# A minibinder against a Calditrichota SPOR domain protein

Our target was a SPOR domain-containing protein from a Calditrichota bacterium, possibly just one domain of it. The site combined a largely hydrophobic surface with the loops along its edges.

Target sequence: MYQLYQEKNYNQLKEKYEKVKANLSKAEQIFFDTIFIKDAEKAFQVYKDLFQDSNGKLKYYCGERLKDFYYAKGYYSTASDYEKYLVDNSHLIEEKSFSNANYDSEIIDEEKLFIQVGAFGLKENAKQMSDMLNTQKIKSKIKIRHVNNKDLFCVWVLGKEDFKQTLKLADELKQKYHLDYKIIKE

Starting binder, 89 residues: NKTVEKFFIKLKVENSFQILAGIEDPEEYQKEMEKFERYAFEVAAENPPLKQVVIKQLKKQLKQLKKQGKENSRLYRHLKRILADLKKL

A model of the two together, with the target as the first chain:
């Protein structure tokens, strides 16, 4: 169940959830039911309560939902606090060993790590940051995101192979260039 | 490299103004303003040349807000206070 959630394949998630719902804990049922609530404010309140009352993987994923809700509402400092919690607790969602046997491939999602170092209202400002990073041999891309009915031009530095190395790079960028950051898993 | 640091600070300050100007919720505005103030003082306290970069950018943004008729905004008042406090460092 959590793997489909991480992959953000909500169509398959919903289908599988309906088949296994009765076998999940009440807290897990609340988590997955809430993914499909259309009222964002109701979902937000549910995840707040669930985050406080749960442990382990469930608490982690509630924190991730809260981060996304705070970010979407423009509460960037609060979203950053949850992002730090997620980084500090990333071991709770360690990925399963994967066999290299010839399965009919469901595509193995190779999520890549990025470091968001800026989110700009003007594309030219994002381009200026990206160009300056390139002169320092730091590769980045510009990603357009919709937040609060606005386009944001986000500058994403390429991360490393894992969270720990990516966080180390992010901290180095903050110390060297005074760039606040957010870790992005895509 | 100081030139690169100055460039990123200018861009960070400009971007912080854009974010703050777009926040309507007073609680989130206060949190983001405190984060920006902490950033501005941290940079200024650690490196006097970078302090002047922050001061120059604050003056630029205050001038732009005044030109837009926003001298009575909470953003203008807070930035003016931060500027005054930075000059005392």
């Amino acid at each position: 169940m959590y793997q489909l959630y991480q992959e953000k394949n909500y169509n398959q998630l919903k289908e599988k959830y309906e088949k296994v719902k009765a076998n999940l804990s009440k807290a897990e049922q609340i988590f997955f039911d809430t993914i499909f609530i259309k009222d964002a404010e109701k979902a937000f309140q549910v995840y707040k309560d669930l985050f406080q009352d749960s442990n382990g993987k469930l608490k982690y994923y509630c924190g991730e939902r809260l981060k996304d809700f705070y970010y979407a509402k423009g509460y960037y400092s609060t979203a950053s606090d949850y992002e730090k919690y997620l980084v500090d607790n990333s071991h709770l969602i360690e990925e399963k060993s994967f066999s290299n046997a010839n399965y009919d491939s469901e595509i193995i999602d190779e999520e890549k790590l990025f470091i968001q170092v800026g989110a700009f209202g003007l594309k030219e400002n994002a381009k200026q940051m990206s160009d300056m990073l390139n002169t320092q041999k730091i590769k980045s891309k510009i990603k357009i995101r919709h937040v609060n009915n606005k386009d944001l031009f986000c500058v994403w530095v390429l991360g490393k192979e894992d969270f720990k190395q990516t966080l180390k790079l992010a901290d180095e960028l903050k110390q060297k260039y005074h760039l606040d950051y957010k870790i992005i898993k895509e | 490299n100081k030139t690169v640091e100055k460039f990123f600070i200018k861009l960070k300050v400009e971007n912080s103004f854009q974010i703050l100007a777009g926040i309507e919720d007073p609680e989130e505005y206060q949190k983001e303003m405190e984060k920006f103030e902490r950033y501005a003082f941290e940079v200024a306290a650690e490196n006097p040349p970078l302090k002047q970069v922050v001061i120059k950018q604050l003056k630029k943004q205050l001038k732009q807000l005044k030109k837009q008729g926003k001298e009575n905004s909470r953003l203008y008042r807070h930035l003016k206070r931060i500027l005054a406090d930075l000059k005392k460092l």

Every structure and every judgment about binding here came from prediction, and nothing was measured.

At the outset, the binder's first helix lay across the site. Its F8 sat among target M129, M132, L133, Y177 and L179, flanked by V4, F7 and L11, while its second helix reached target H178. Each variant was compared with the best so far, the working design.

## The first helix and its surroundings

We began with E14D/D25E/E28H, which left the score about level, so the starting design stayed. Position 14 grazed target N125 either way, position 25 lost a faint contact with Y75, and position 28 traded Y75 for a brush with N148. These peripheral contacts seemed to matter little.

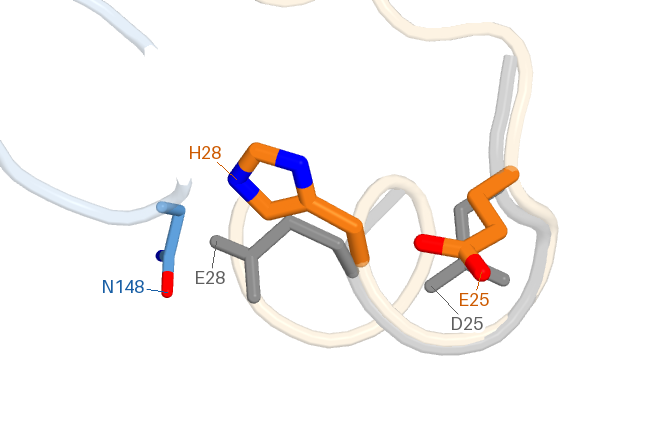
E28H and D25E with target N148; in the close-ups, old side chains are gray, new ones orange and target residues blue. In every panel, a dashed line is a polar contact in that particular model; only those that persist from model to model count as bonds in the text.

F7V/F8M/L11V was less likely to bind, by the model, which could no longer place the binder reliably. The original side chains had covered the target from F120 to M132 and across to Y177. Trimming them together may have removed too much hydrophobic surface.

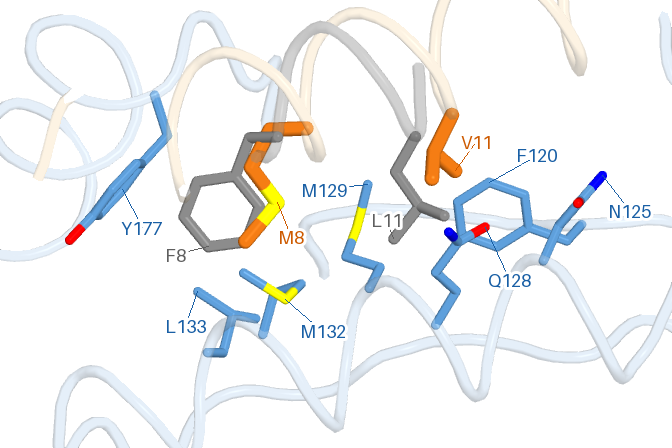
F8M and L11V with target F120, M129, M132 and Y177.

The score rated E5Q/E14H/D25Y inferior, and its placement was uncertain. Binder E5 had hydrogen-bonded to target H178, while the other positions were marginal. Without a trustworthy structure, the cause stayed unclear.

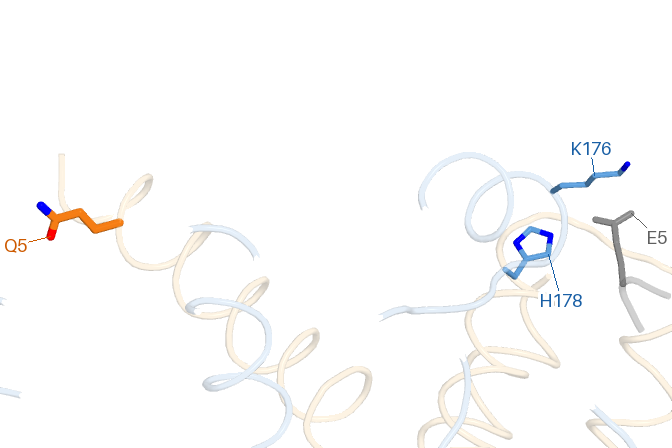
E5Q, laid onto the earlier pose, with target K176 and H178.

With E5M/L11Y/D25F, the model again found binding less likely and settled on no clear arrangement. Methionine could not replace the glutamate's hydrogen bond, and tyrosine may have been too bulky for the space L11 occupied by target F120 and M129.

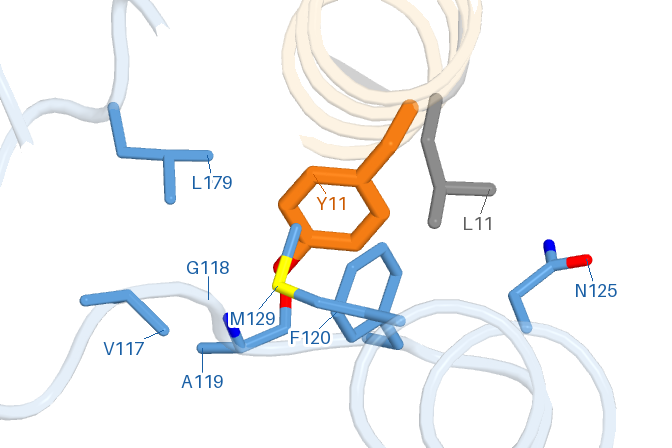
L11Y, laid onto the earlier pose, with target F120, N125 and M129.

F7E/L11F/E14Y was inferior by the score, and its pose was also unreliable. It put a charge where F7 had rested against target Q128 and M132, and a ring at position 11. Either could have hurt, and the starting design remained in place.

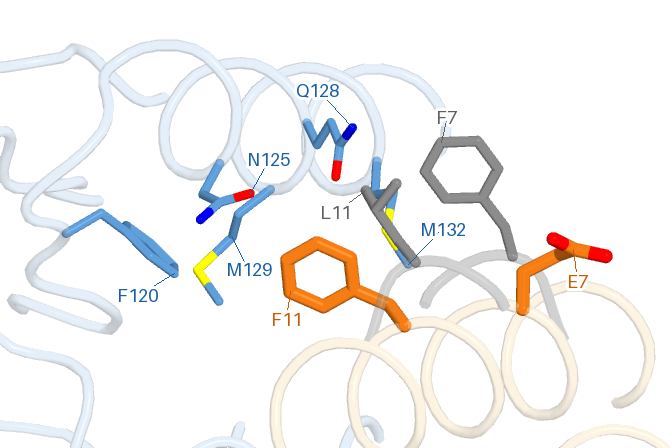
L11F and F7E with target F120, Q128, M129 and M132.

## From the G121 loop to H178

N15D/Q18Y/I19M was far more likely to bind, by the model, and became the working design. Binder N15 had hydrogen-bonded to the backbone of target A119. In a shifted pose, D15 bonded to the backbone of G121 and L122 and to N125, while keeping contact with F120. A carboxylate is a good partner for backbone NH groups, which plausibly explained the fit.

Nearby, Y18 lay against target G121 and L122, which glutamine had only skimmed, and position 19 moved from Y76 to G121. The gain came despite losing the E5–H178 hydrogen bond and the salt bridge from binder K12 to target D180. No mutation could claim it alone.

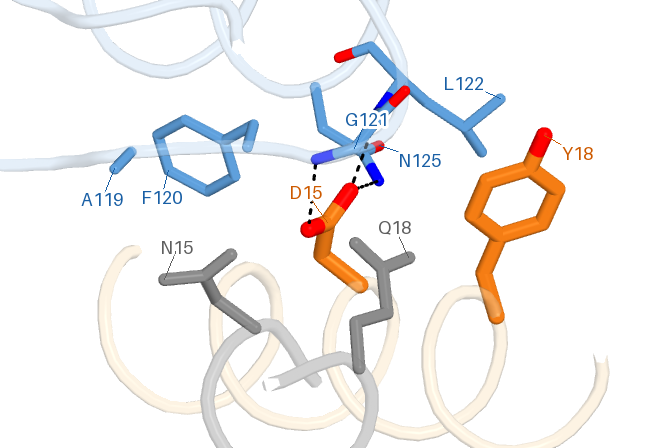
N15D and Q18Y with target A119, F120, G121, L122 and N125.

I9V/L11V/K12Q was superior by the score and took over as the working design. K12 had only brushed target F120, but Q12 nestled against F120 and M129 and hydrogen-bonded to the H178 backbone. V9 made firmer contact with H178, while V11 kept only N125 of leucine's partners.

Binder E5 and Y39 also regained hydrogen bonds to H178, and L50 reached it. Perhaps smaller side chains and a neutral position 12 let the helix seat more closely. Notice that L11V had appeared in a losing variant earlier, so its company mattered.

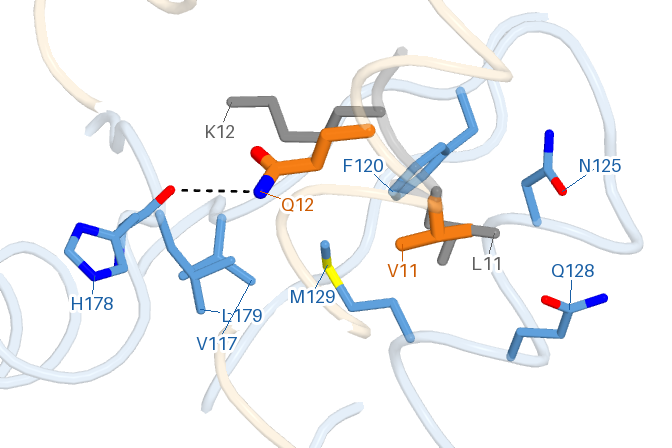
L11V and K12Q with target F120, N125, M129 and H178.

By the model, E14S/K31I/Y39F was less likely to bind and was set aside. F39 still touched target H178 but lacked the hydroxyl that had bonded to its backbone, and binder Q12 lost F120. New contacts from I31 to target Y70 and T78, and a faint one from S14 to N125, did not compensate.

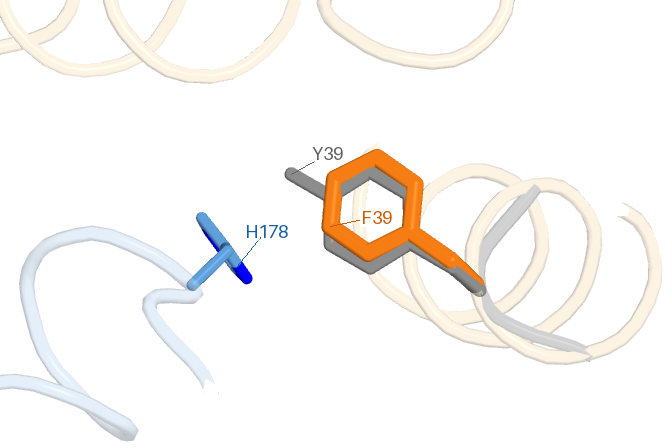
Y39F with target H178.

## The helix's first turns and the nearby target face

V4P/K31I/E32S came out inferior by the score. Proline kept valine's contacts with target M132, Q136 and Y177, and positions 31 and 32 stayed off the interface. Binder E5 swapped H178 for Y177, but the contacts offered no firm explanation.

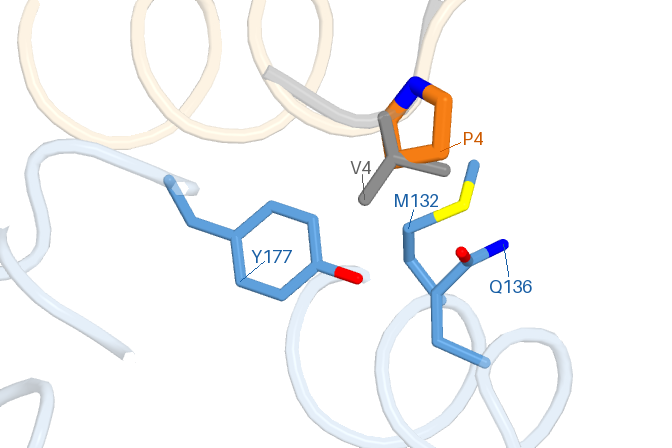
V4P with target M132, Q136 and Y177.

For V4P/F7V/F8M, the model saw about the same chance of binding, and the working design stood. M8 reached all of phenylalanine's partners, suggesting that a flexible hydrophobic chain could fill this pocket. P4 lost target Y177, V7 lost Q128, and binder E5 and Q12 lost their hydrogen bonds to H178. The substitutions at 7 and 8, part of a loss in the starting design, were tolerated here.

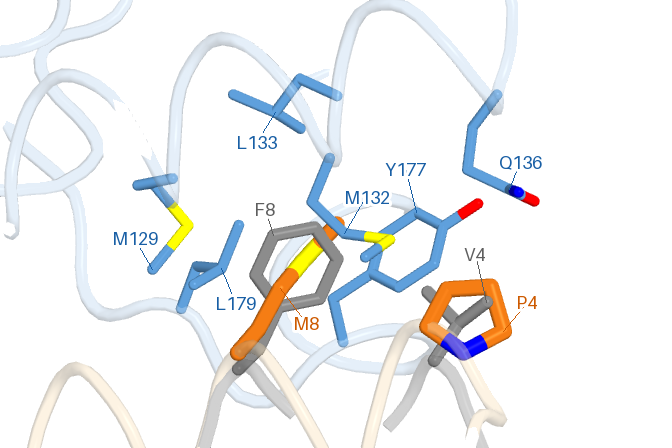
F8M and V4P with target M129, M132, L133, Q136 and Y177.

## The polar edges of the site

D15T/I23S/E42Q was far inferior by the score. T15 abandoned aspartate's hydrogen bonds to target G121, L122 and N125 and bonded to the A119 backbone, as the pose shifted and binder Q12 left F120 and M129. Position 42 lost both a salt bridge to target K174 and a like-charge approach to D180, and position 23 lost a slight touch on K150. The loop bonds were the likeliest cause.

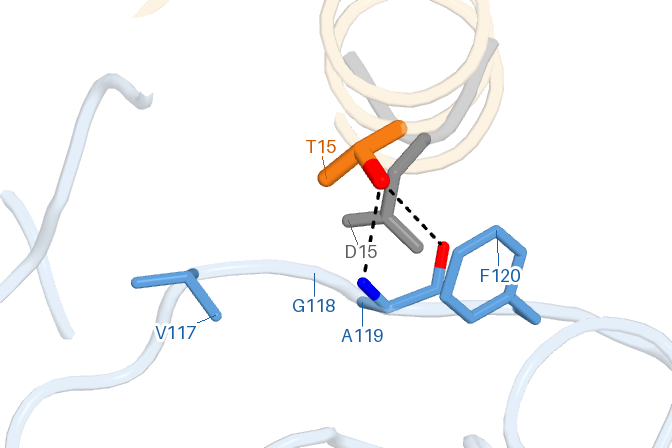
D15T with target G118, A119 and F120.

E32S/Y39F/A45K scored about even and was not kept. Positions 32 and 45 made no lasting target contact. Again F39 lost the bond to target H178, and the E42–K174 salt bridge went too. Neither looked essential, so the missing hydroxyl alone was a poor explanation for the earlier Y39F variant's decline.

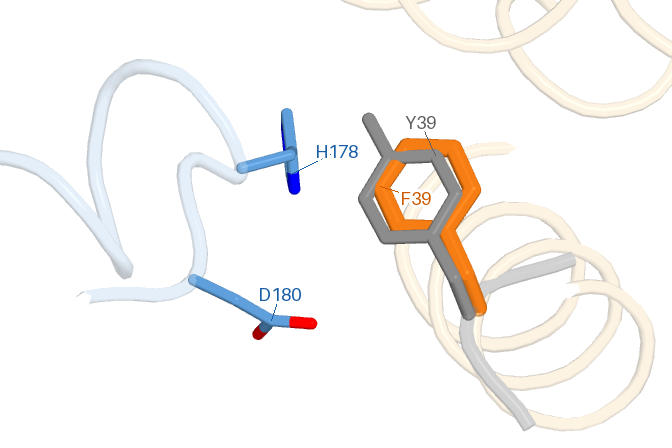
Y39F with target H178 and D180.

The model made E5S/F7A/D15G far less likely to bind. Glycine had no side chain to offer the target loop and only grazed A119 and F120. S5 bonded to the K176 backbone in place of H178, and A7 kept just M132. Binder Q12 once more lost F120 and M129.

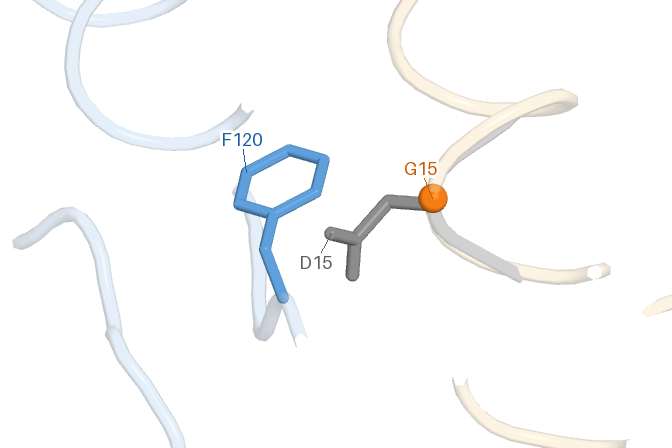
D15G with target F120.

V4P/Q12M/I82L proved inferior by the score. M12 retained target F120 and M129 but could not hydrogen-bond to the H178 backbone, and binder E5 and Y39 lost their bonds to H178 as well. P4 kept valine's partners, and position 82 lay outside the interface. Losing these bonds together may have cost more than losing some.

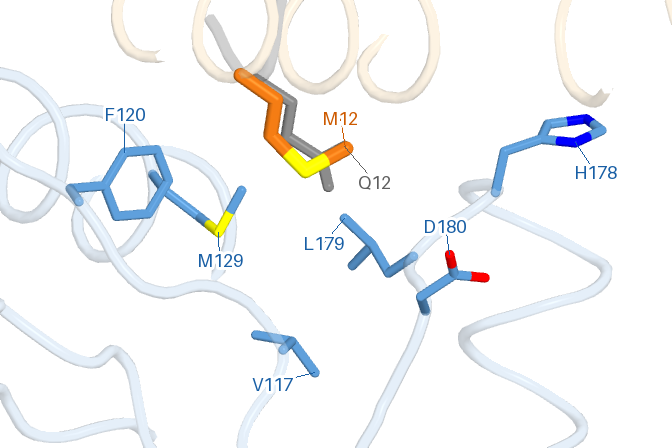
Q12M with target F120, M129 and H178.

## The hydrophobic center and its borders

F7M/V11K/Y39W was far less likely to bind, by the model, and had no dependable pose. Lysine replaced a small side chain near target N125, at the edge of the hydrophobic surface. That charge was a plausible culprit, though tryptophan might have crowded H178, and M7 was not tested alone.

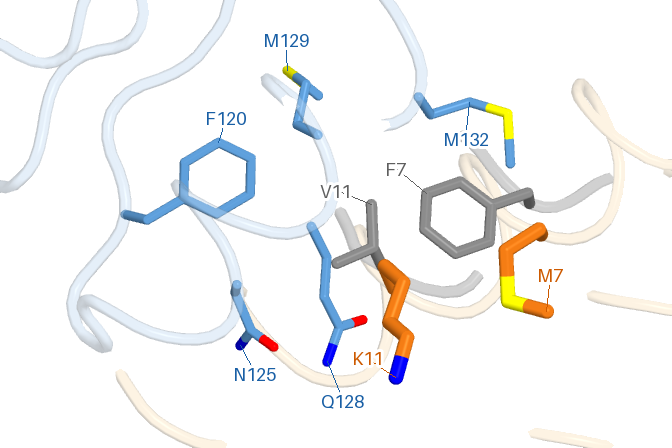
V11K and F7M, laid onto the earlier pose, with target F120, N125, Q128 and M132.

The score placed E5L/F7D/D15N far below the working design. Asparagine bonded to the target backbone at A119 and G121 but lost L122 and N125, suggesting that aspartate's shape without its charge was insufficient. However, D7 also put a charge against M132, and L5 exchanged H178 for Y177.

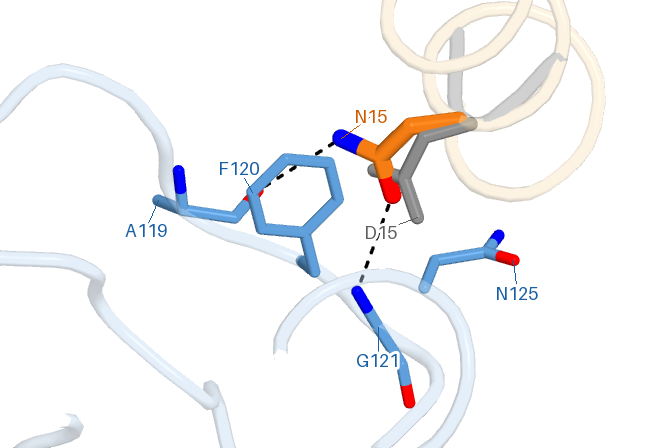
D15N with target A119, F120, G121 and N125.

V4P/F8M/Q61K was about as likely to bind as the working design, by the model, and did not replace it. Methionine again filled the pocket around target M129 and L133, P4 lost Y177, and position 61 stayed clear of the target. Binder E5 and Q12 gave up their H178 bonds without evident cost.

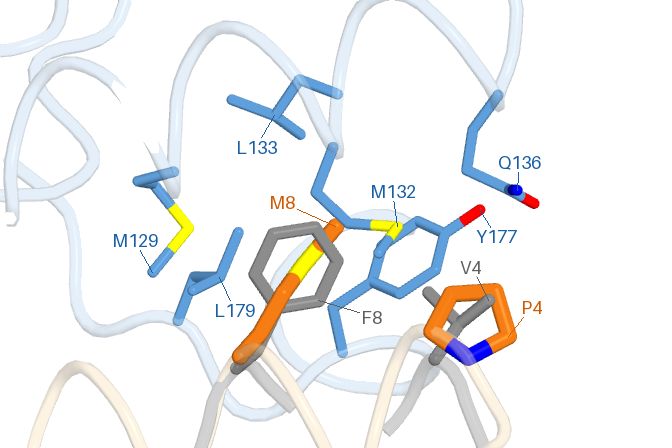
F8M and V4P with target M129, M132, L133 and Y177.

F7L/F8H/E46R was far inferior by the score. H8 retained only target M129 and L179, L7 lost Q128, and the shifted pose pulled binder Q12 from its partners, although R46 now rested on H178. Histidine was probably too polar for a pocket that had accepted phenylalanine and methionine.

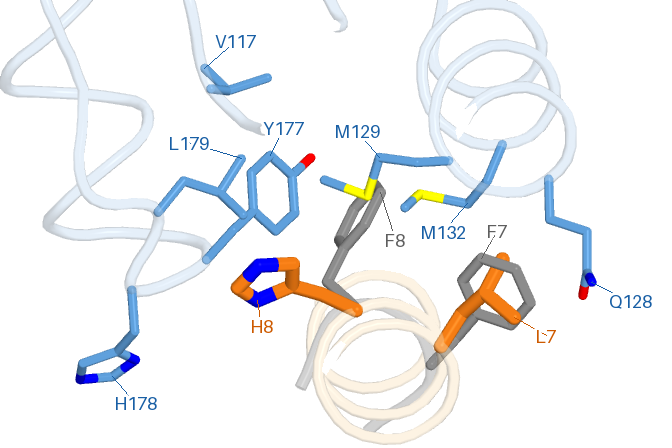
F8H and F7L with target M129, M132, Y177 and L179.

## What the target asked of a binder

The best design combined N15D/Q18Y/I19M with I9V/L11V/K12Q. By the model, it was far more likely to bind than the start, and its interface was confidently predicted.

Final sequence: NKTVEKFFVKVQVEDSFYMLAGIEDPEEYQKEMEKFERYAFEVAAENPPLKQVVIKQLKKQLKQLKKQGKENSRLYRHLKRILADLKKL

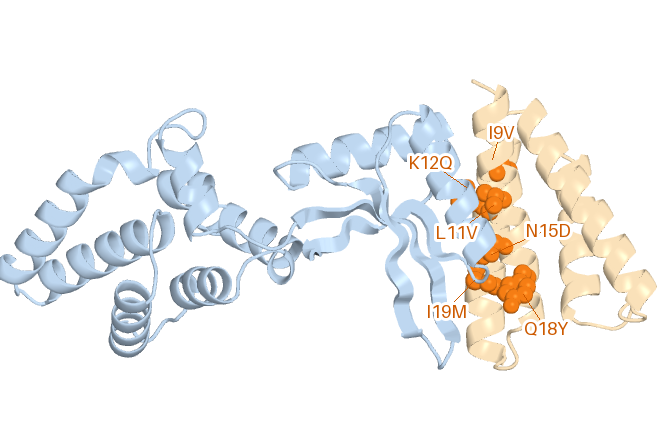
The final complex, with the target pale blue, the binder pale orange and the changed side chains as orange spheres.

The predictions favored aspartate at binder position 15, facing target G121, L122 and N125, with tyrosine at 18 and methionine at 19 covering the loop. They favored phenylalanine or methionine at 8 in the pocket of target M129, M132, L133, Y177 and L179, flanked by hydrophobic side chains at 4 and 7. Small valines suited 9 and 11, together with a glutamine at 12 that reached both F120 and the H178 backbone. Binder E5 and Y39 added hydrogen bonds to H178, though each could be spared.

The changes to avoid, all seen alongside other mutations, were replacing D15, putting histidine at 8, placing an acid at 7, and introducing a ring or lysine at 11.